Substitutions in a minibinder against bacterial haloacid dehalogenase

Target, bacterial haloacid dehalogenase: MVDNDDLPSPEDLSLEAATYLQGLAEAVGELRRRCLDMLLKDNPSEAERLLGKMDDIYAILVTMDYPDAITGGLRRLTDVARGIIERTRGDITLSLRQGRLENNLKKLESRLDEHNQS

Starting binder: SLKEKLRAVLRRVAAAIGDDPELWELFLAHLLRDLTEALMIDDEEEQERALDEVIDRIERKYIRLARRRRQ

Predicted complex (target, then binder):
């Protein structure tokens, strides 16, 4: 209703930013949970695709040429997300290695079964 | 592409905000939160539309706010 006369102070902006930062941490955590759920459902390709989109967005943010005054704040913000992204990448990588091992064991079992039947 | 659009928007908003670190932090936190939530959309075409809409909406909000604060 009253609009322009109550411009936000720097303190107002910082409080609102903290709210969005909390929301971001929750959203990244939920994204990680979805990636892990995709791994549980034996769908690592979809988890890898989703993580790749998140990587693309965050890579653009960190590679832009910003004024020096704001690069410190940007780095701090992206480092929080990068930590969760890297942890999730590790989980996906481990899941892919485990899946590959399981497939190789199945192939060996099949060859052993064929050998025993001959 | 989404990458090219995001780069362009970041440049335009950076120029509008200038040397205002609190507004910059708010803009980035809001943008990242909404983009990350849009990634939760299962349908790829719907997700792409949502990402595009988030970028447009956030750009408009923060360019307007940046201009108000410079006055």
């Amino acid at each position: 209703m009253v609009d322009n006369d109550d411009l936000p102070s720097p303190e107002d902006l910082s409080l609102e930013a903290a709210t969005y930062l909390q929301g971001l941490a929750e959203a990244v955590g939920e994204l990680r949970r979805r990636c892990l759920d995709m791994l549980l459902k034996d769908n690592p390709s979809e988890a890898e695709r989703l993580l790749g989109k998140m990587d693309d967005i965050y890579a653009i943010l960190v590679t832009m040429d910003y004024p020096d005054a704001i690069t410190g704040g940007l780095r701090r913000l992206t480092d929080v997300a990068r930590g969760i992204i890297e942890r999730t990448r590790g989980d996906i990588t481990l899941s892919l290695r485990q899946g590959r091992l399981e497939n190789n064991l199945k192939k060996l079992e099949s060859r052993l079964d064929e050998h025993n039947q001959s | 592409s989404l990458k090219e659009k995001l780069r362009a928007v970041l440049r335009r908003v950076a120029a509008a905000i200038g040397d205002d670190p609190e507004l910059w932090e708010l803009f980035l936190a809001h943008l990242l939160r909404d983009l990350t939530e849009a990634l939760m959309i299962d349908d790829e075409e719907e997700q792409e539309r949502a990402l595009d809409e988030v970028i447009d909406r956030i750009e408009r909000k923060y360019i307007r706010l940046a201009r108000r604060r410079r006055q």

The structures and outcomes were computed rather than measured, so read every effect on binding as a prediction.

1. R33F increased predicted affinity and became the reference. In binder helix 2, the arginine had lain against target Y20, G23 and L24. Phenylalanine kept Y20 and G23, while binder T36 picked up target L24. An aromatic ring probably suited this largely nonpolar patch better than a charged group, especially over a glycine, which leaves room for a flat side chain.

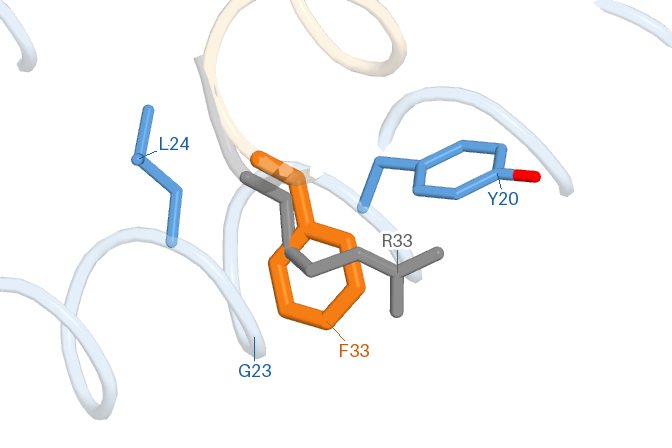
R33F beside target Y20, G23 and L24, with the old side chain gray, the new one orange and target residues blue. Only one of the repeated predictions is pictured each time, with dashes for its possible hydrogen bonds; the discussion ignores those that don't recur across predictions.

2. L10W+R68Q scored level with the reference and was not kept. In helix 1, leucine had touched target M64; tryptophan added I60, Y66 and a hydrogen bond to the D65 backbone. In helix 3, glutamine only grazed target L7, where arginine had rested. A gain and a loss may have cancelled, or neither mattered much.

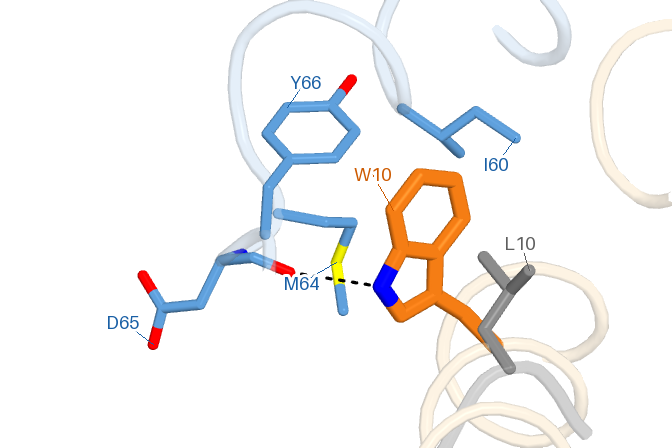
L10W with target I60, M64, D65 and Y66.

3. L28A was predicted to be harmless, and the reference stayed. Shortening this helix 2 side chain gave up contact with target Y66 and left only a faint touch on L74, suggesting that the leucine contributed little in this pose.

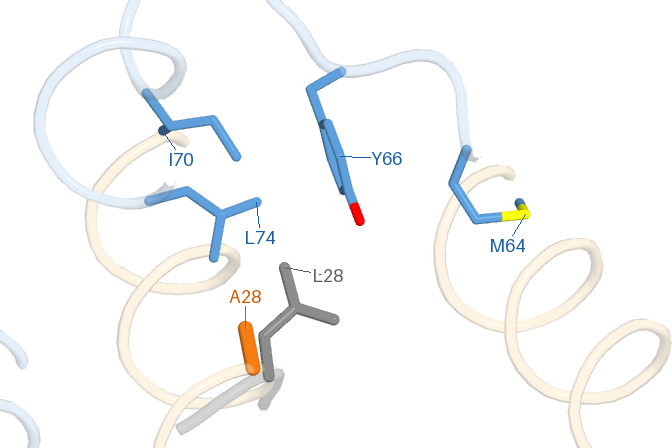
L28A among target M64, Y66, I70 and L74.

4. With K3W, predicted affinity hardly moved, so lysine stayed. In helix 1, it had touched target I60 and formed a salt bridge with D56. Tryptophan replaced the bridge with a hydrogen bond and also reached target K53 and I57. The extra surface may only have repaid the lost charge pairing.

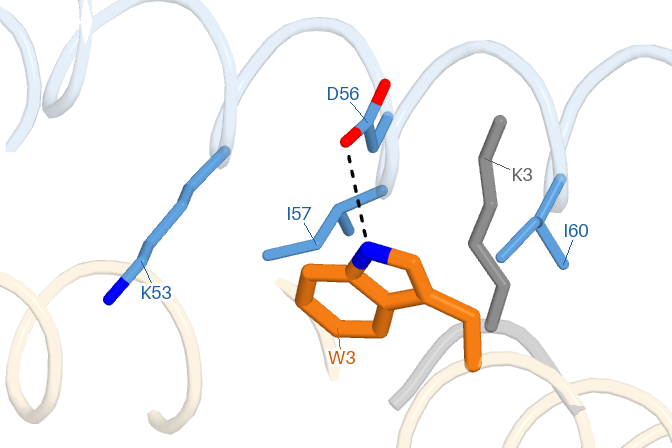
K3W with target K53, D56, I57 and I60.

5. E22K was neither superior nor inferior by the score and was set aside. The helix 2 glutamate had leaned on target P10 and L13; lysine kept L13 and hydrogen-bonded to S14. Tolerance of a reversed charge suggested little electrostatic preference here.

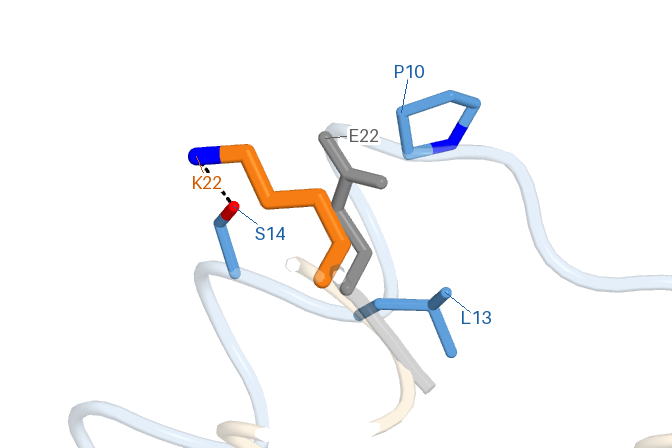
E22K near target P10, L13 and S14.

6. A29R+D42L decreased predicted affinity sharply and was dropped. In helix 2, alanine had sat against target L21, and arginine extended to L77 as well. In the binder's loop, leucine replaced a salt bridge to target R34 with simple contact, and binder R69 also lost its hydrogen bond to the target P8 backbone. A bulky charge between leucines looked costly, but this candidate alone could not separate the substitutions.

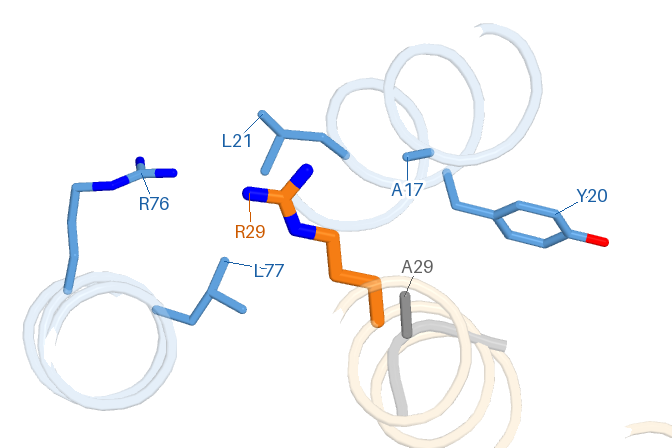
A29R with target A17, Y20, L21, R76 and L77.

7. L26F+F33A was expected to be a much weaker binder and was discarded. Both sites lay in helix 2. Phenylalanine at 26 met the same target residues as leucine had (L13, E16, A17 and Y20), whereas alanine at 33 kept Y20 but lost G23. Binder L23 also left target L13. Removing the ring at 33, crowding position 26, or both could have been responsible.

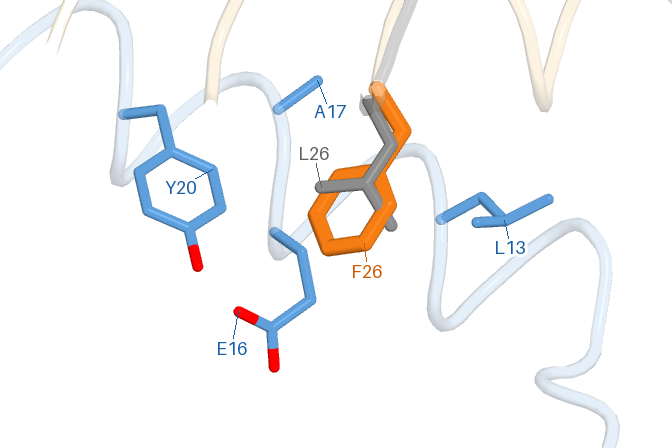
L26F against target L13, E16, A17 and Y20.

8. Q47E left predicted affinity about the same and was not adopted. In helix 3, a hydrogen bond to target R49 gave way to salt bridges with R49 and K53. The charges matched, but exposed ion pairs often yield little because water already solvates them well.

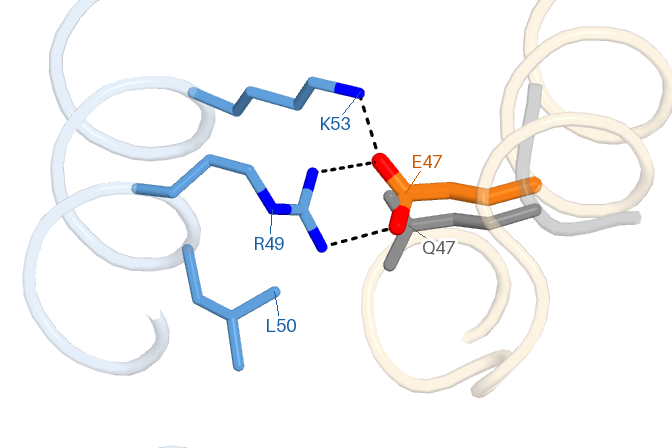
Q47E near target R49, L50 and K53.

9. D42L scored alongside the reference, which stayed. The loop's salt bridge to target R34 became a glancing contact at no apparent cost. That pointed to A29R as the main problem in candidate 6, although an effect of the combination remained possible.

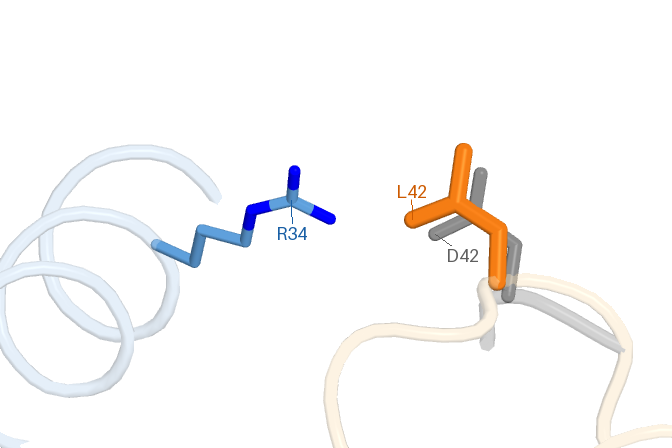
D42L beside target R34.

10. L39F+R69K was predicted to be neutral and was not carried forward. In helix 2, phenylalanine kept target L50, K53 and M54 and exchanged L31 for I57 and Y58, while binder L35 lost target I57. In helix 3, lysine touched target L7, giving up arginine's contact with L13 and its bond to the P8 backbone. The contacts seemed rearranged without net benefit.

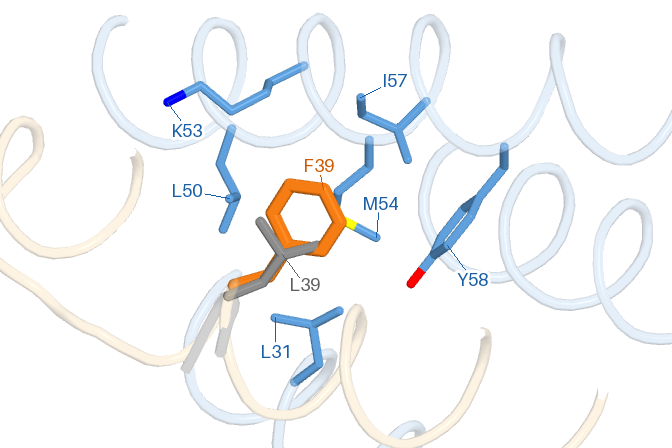
L39F among target L31, L50, K53, M54, I57 and Y58.

11. L26A scored below the reference and was rejected. Leucine had spanned target L13, E16, A17 and Y20, but alanine reached only L13. This single substitution suggested that helix 2 needed nonpolar bulk here to cover that stretch of target helix.

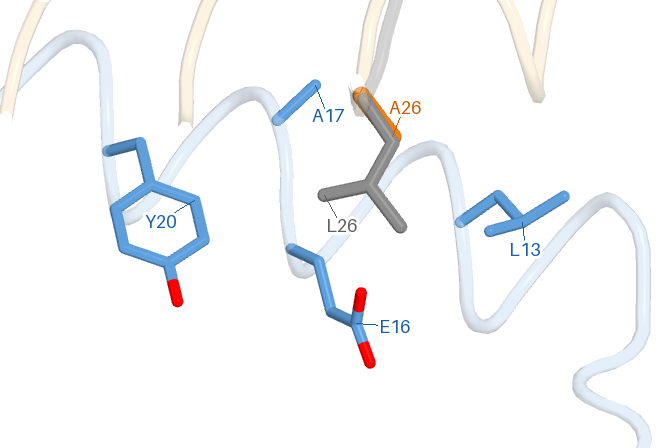
L26A with target L13, E16, A17 and Y20.

12. K3W+H30W was predicted to be very harmful and was dropped. In the reference, binder K3 had paired with target D56, and H30 in binder helix 2 had hydrogen-bonded to target Y20. The candidate could not be placed reliably, so its contacts were unknown. Since K3W alone had been harmless, suspicion fell on H30W, whose larger ring may not have fitted beside that tyrosine.

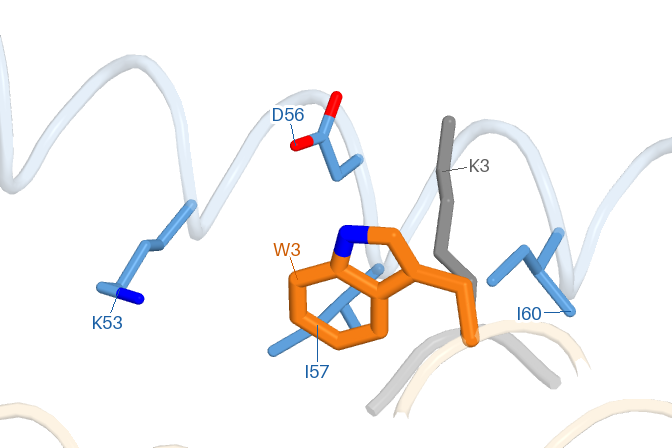
K3W shown with target K53, D56, I57 and I60.

13. L10R+L32S was expected to be a stronger binder and became the reference, retaining R33F. In helix 1, arginine kept leucine's contact with target M64 and added hydrogen bonds to the backbone of T63 and Y66. In helix 2, serine only skimmed the surface where leucine had engaged target L24, Y58 and L61. The binder shifted: its K3 left target D56 and I60, and its L6 reached target T63 and M64. The new bonds may have helped, or the smaller residue may have let the binder settle differently; neither substitution was tested alone.

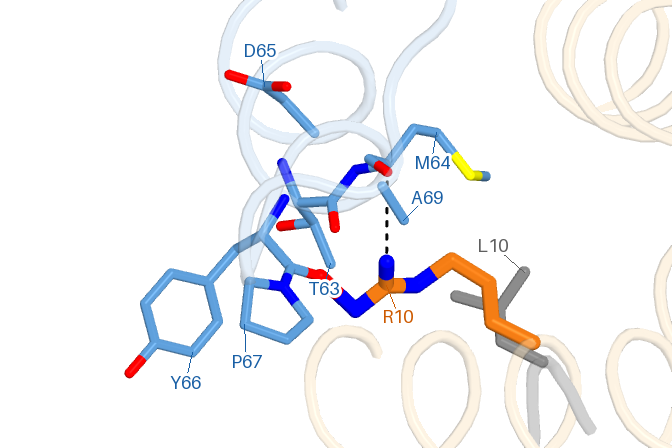
L10R near target T63, M64, D65 and Y66, with the old binder laid onto the new pose.

14. R10Q made no real difference to predicted affinity, so arginine stayed. Glutamine still touched target M64 and bonded to the backbone, at T63 and D65 instead of T63 and Y66. Binder W24 also gained a bond to the target D65 backbone. A positive charge therefore seemed unnecessary at this helix 1 site.

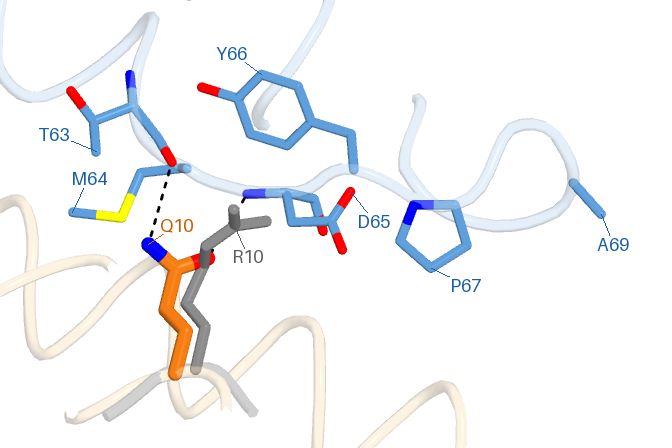
R10Q with target T63, M64, D65 and Y66.

15. F33Y was about equal by the score, and phenylalanine was retained. Both rings covered target Y20, G23 and L24 from helix 2. The hydroxyl added no hydrogen bond to the target, consistent with the ring doing the useful work.

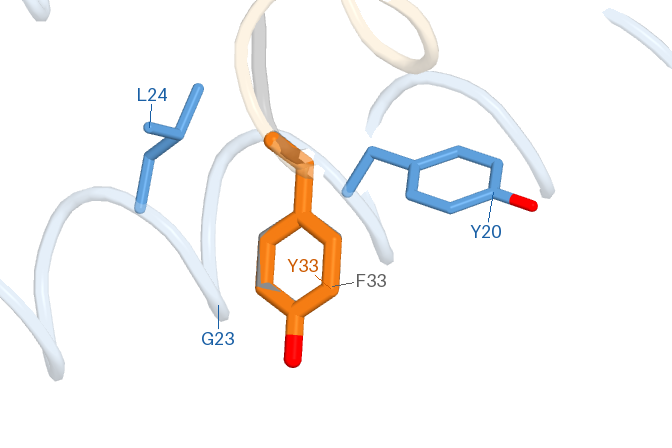
F33Y against target Y20, G23 and L24.

16. L39I was predicted to be harmless but was not kept. This helix 2 position preserved its backbone hydrogen bond to target K53 and its contacts with D56 and I60, while trading contact with I57 for K53. Either aliphatic shape appeared adequate.

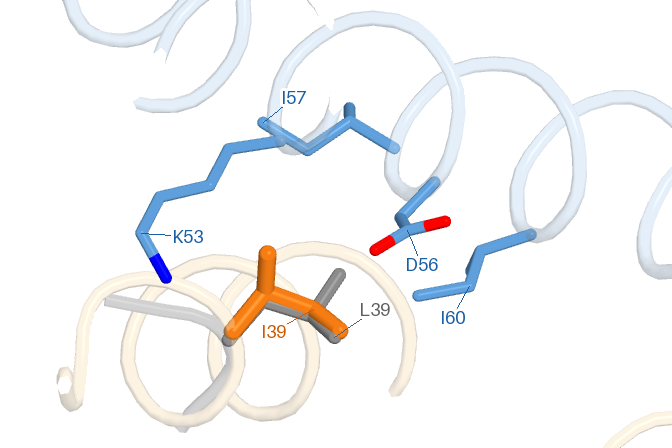
L39I beside target K53, D56, I57 and I60.

17. L26V+H30W scored far below the reference and was discarded. In helix 2, leucine had covered target L13, E16, A17 and Y20, and histidine had bonded to Y20. No trustworthy arrangement emerged from which to read new contacts. H30W had now appeared in both candidates that behaved this way, strengthening the case against it, though the shorter valine may have contributed.

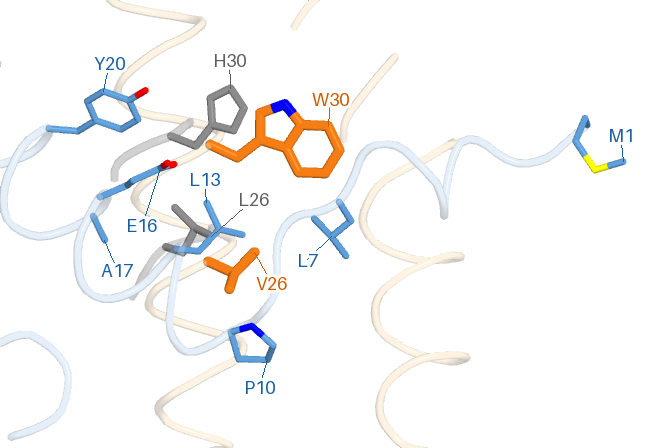
L26V+H30W with target L13, E16, A17 and Y20.

18. With R7M+R10G, predicted affinity decreased greatly, and the reference stayed. In helix 1, position 7 went from brushing target T63 to resting on M64, while glycine lost arginine's bonds to the T63 and Y66 backbone. The binder moved, and its L6 and L31 came away from target M64. Glycine may have destabilized the helix, but a cost from methionine could not be excluded.

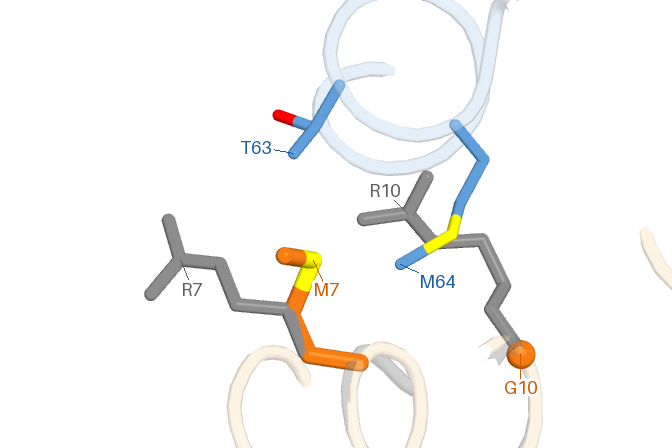
R7M+R10G near target T63 and M64, with the old binder laid onto the new pose.

19. R10S left predicted affinity essentially unchanged and was not adopted. Serine lost the bonds to the target T63 and Y66 backbone and scarcely reached M64, so the contacts did not explain the result. Those bonds appeared dispensable, making them a doubtful explanation for either the gain in candidate 13 or the loss in candidate 18.

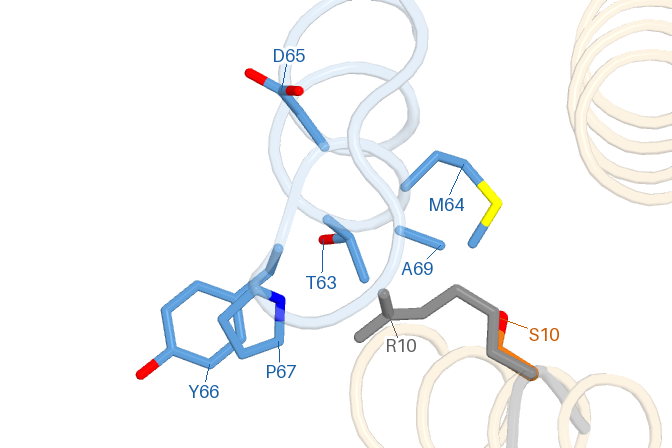
R10S with target T63, M64, D65 and Y66.

The best design overall was candidate 13, carrying L10R+L32S+F33 in place of the original leucines and arginine. It scored far above the starting binder, and its interface was modeled with confidence.

Final binder: SLKEKLRAVRRRVAAAIGDDPELWELFLAHLSFDLTEALMIDDEEEQERALDEVIDRIERKYIRLARRRRQ

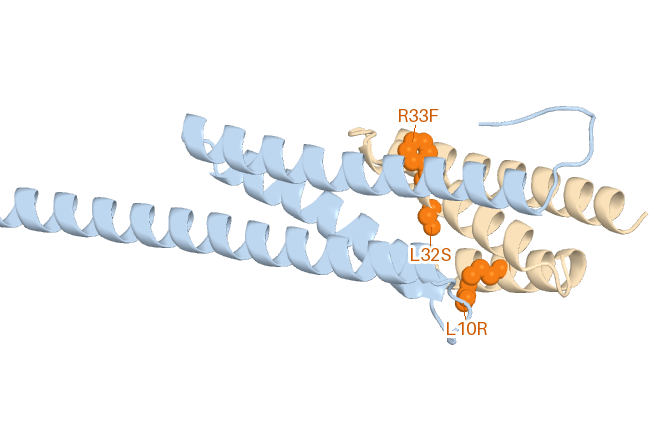
The final complex, with the target pale blue, the binder pale orange and the side chains changed by L10R, L32S and R33F as orange spheres.

The predictions favored an interface carried by binder helix 2, especially around target Y20. That meant an aromatic ring, phenylalanine or tyrosine, at binder position 33 over target Y20, G23 and L24, and leucine-sized nonpolar bulk at 26 against target L13, E16, A17 and Y20. Paired substitutions also supported keeping a small residue at 29 beside target L21 and a hydrogen-bonding histidine at 30.

Serine at binder position 32 was favored together with a polar residue at 10 near target M64, where arginine, glutamine and serine scored alike. Position 39 accepted the other hydrophobic shapes tried, and neither extra salt bridges at 47 nor tryptophan at 3 increased predicted affinity. The predictions argued against alanine at 26 and, less directly, against arginine at 29, tryptophan at 30, and the combinations L26F+F33A and R7M+R10G.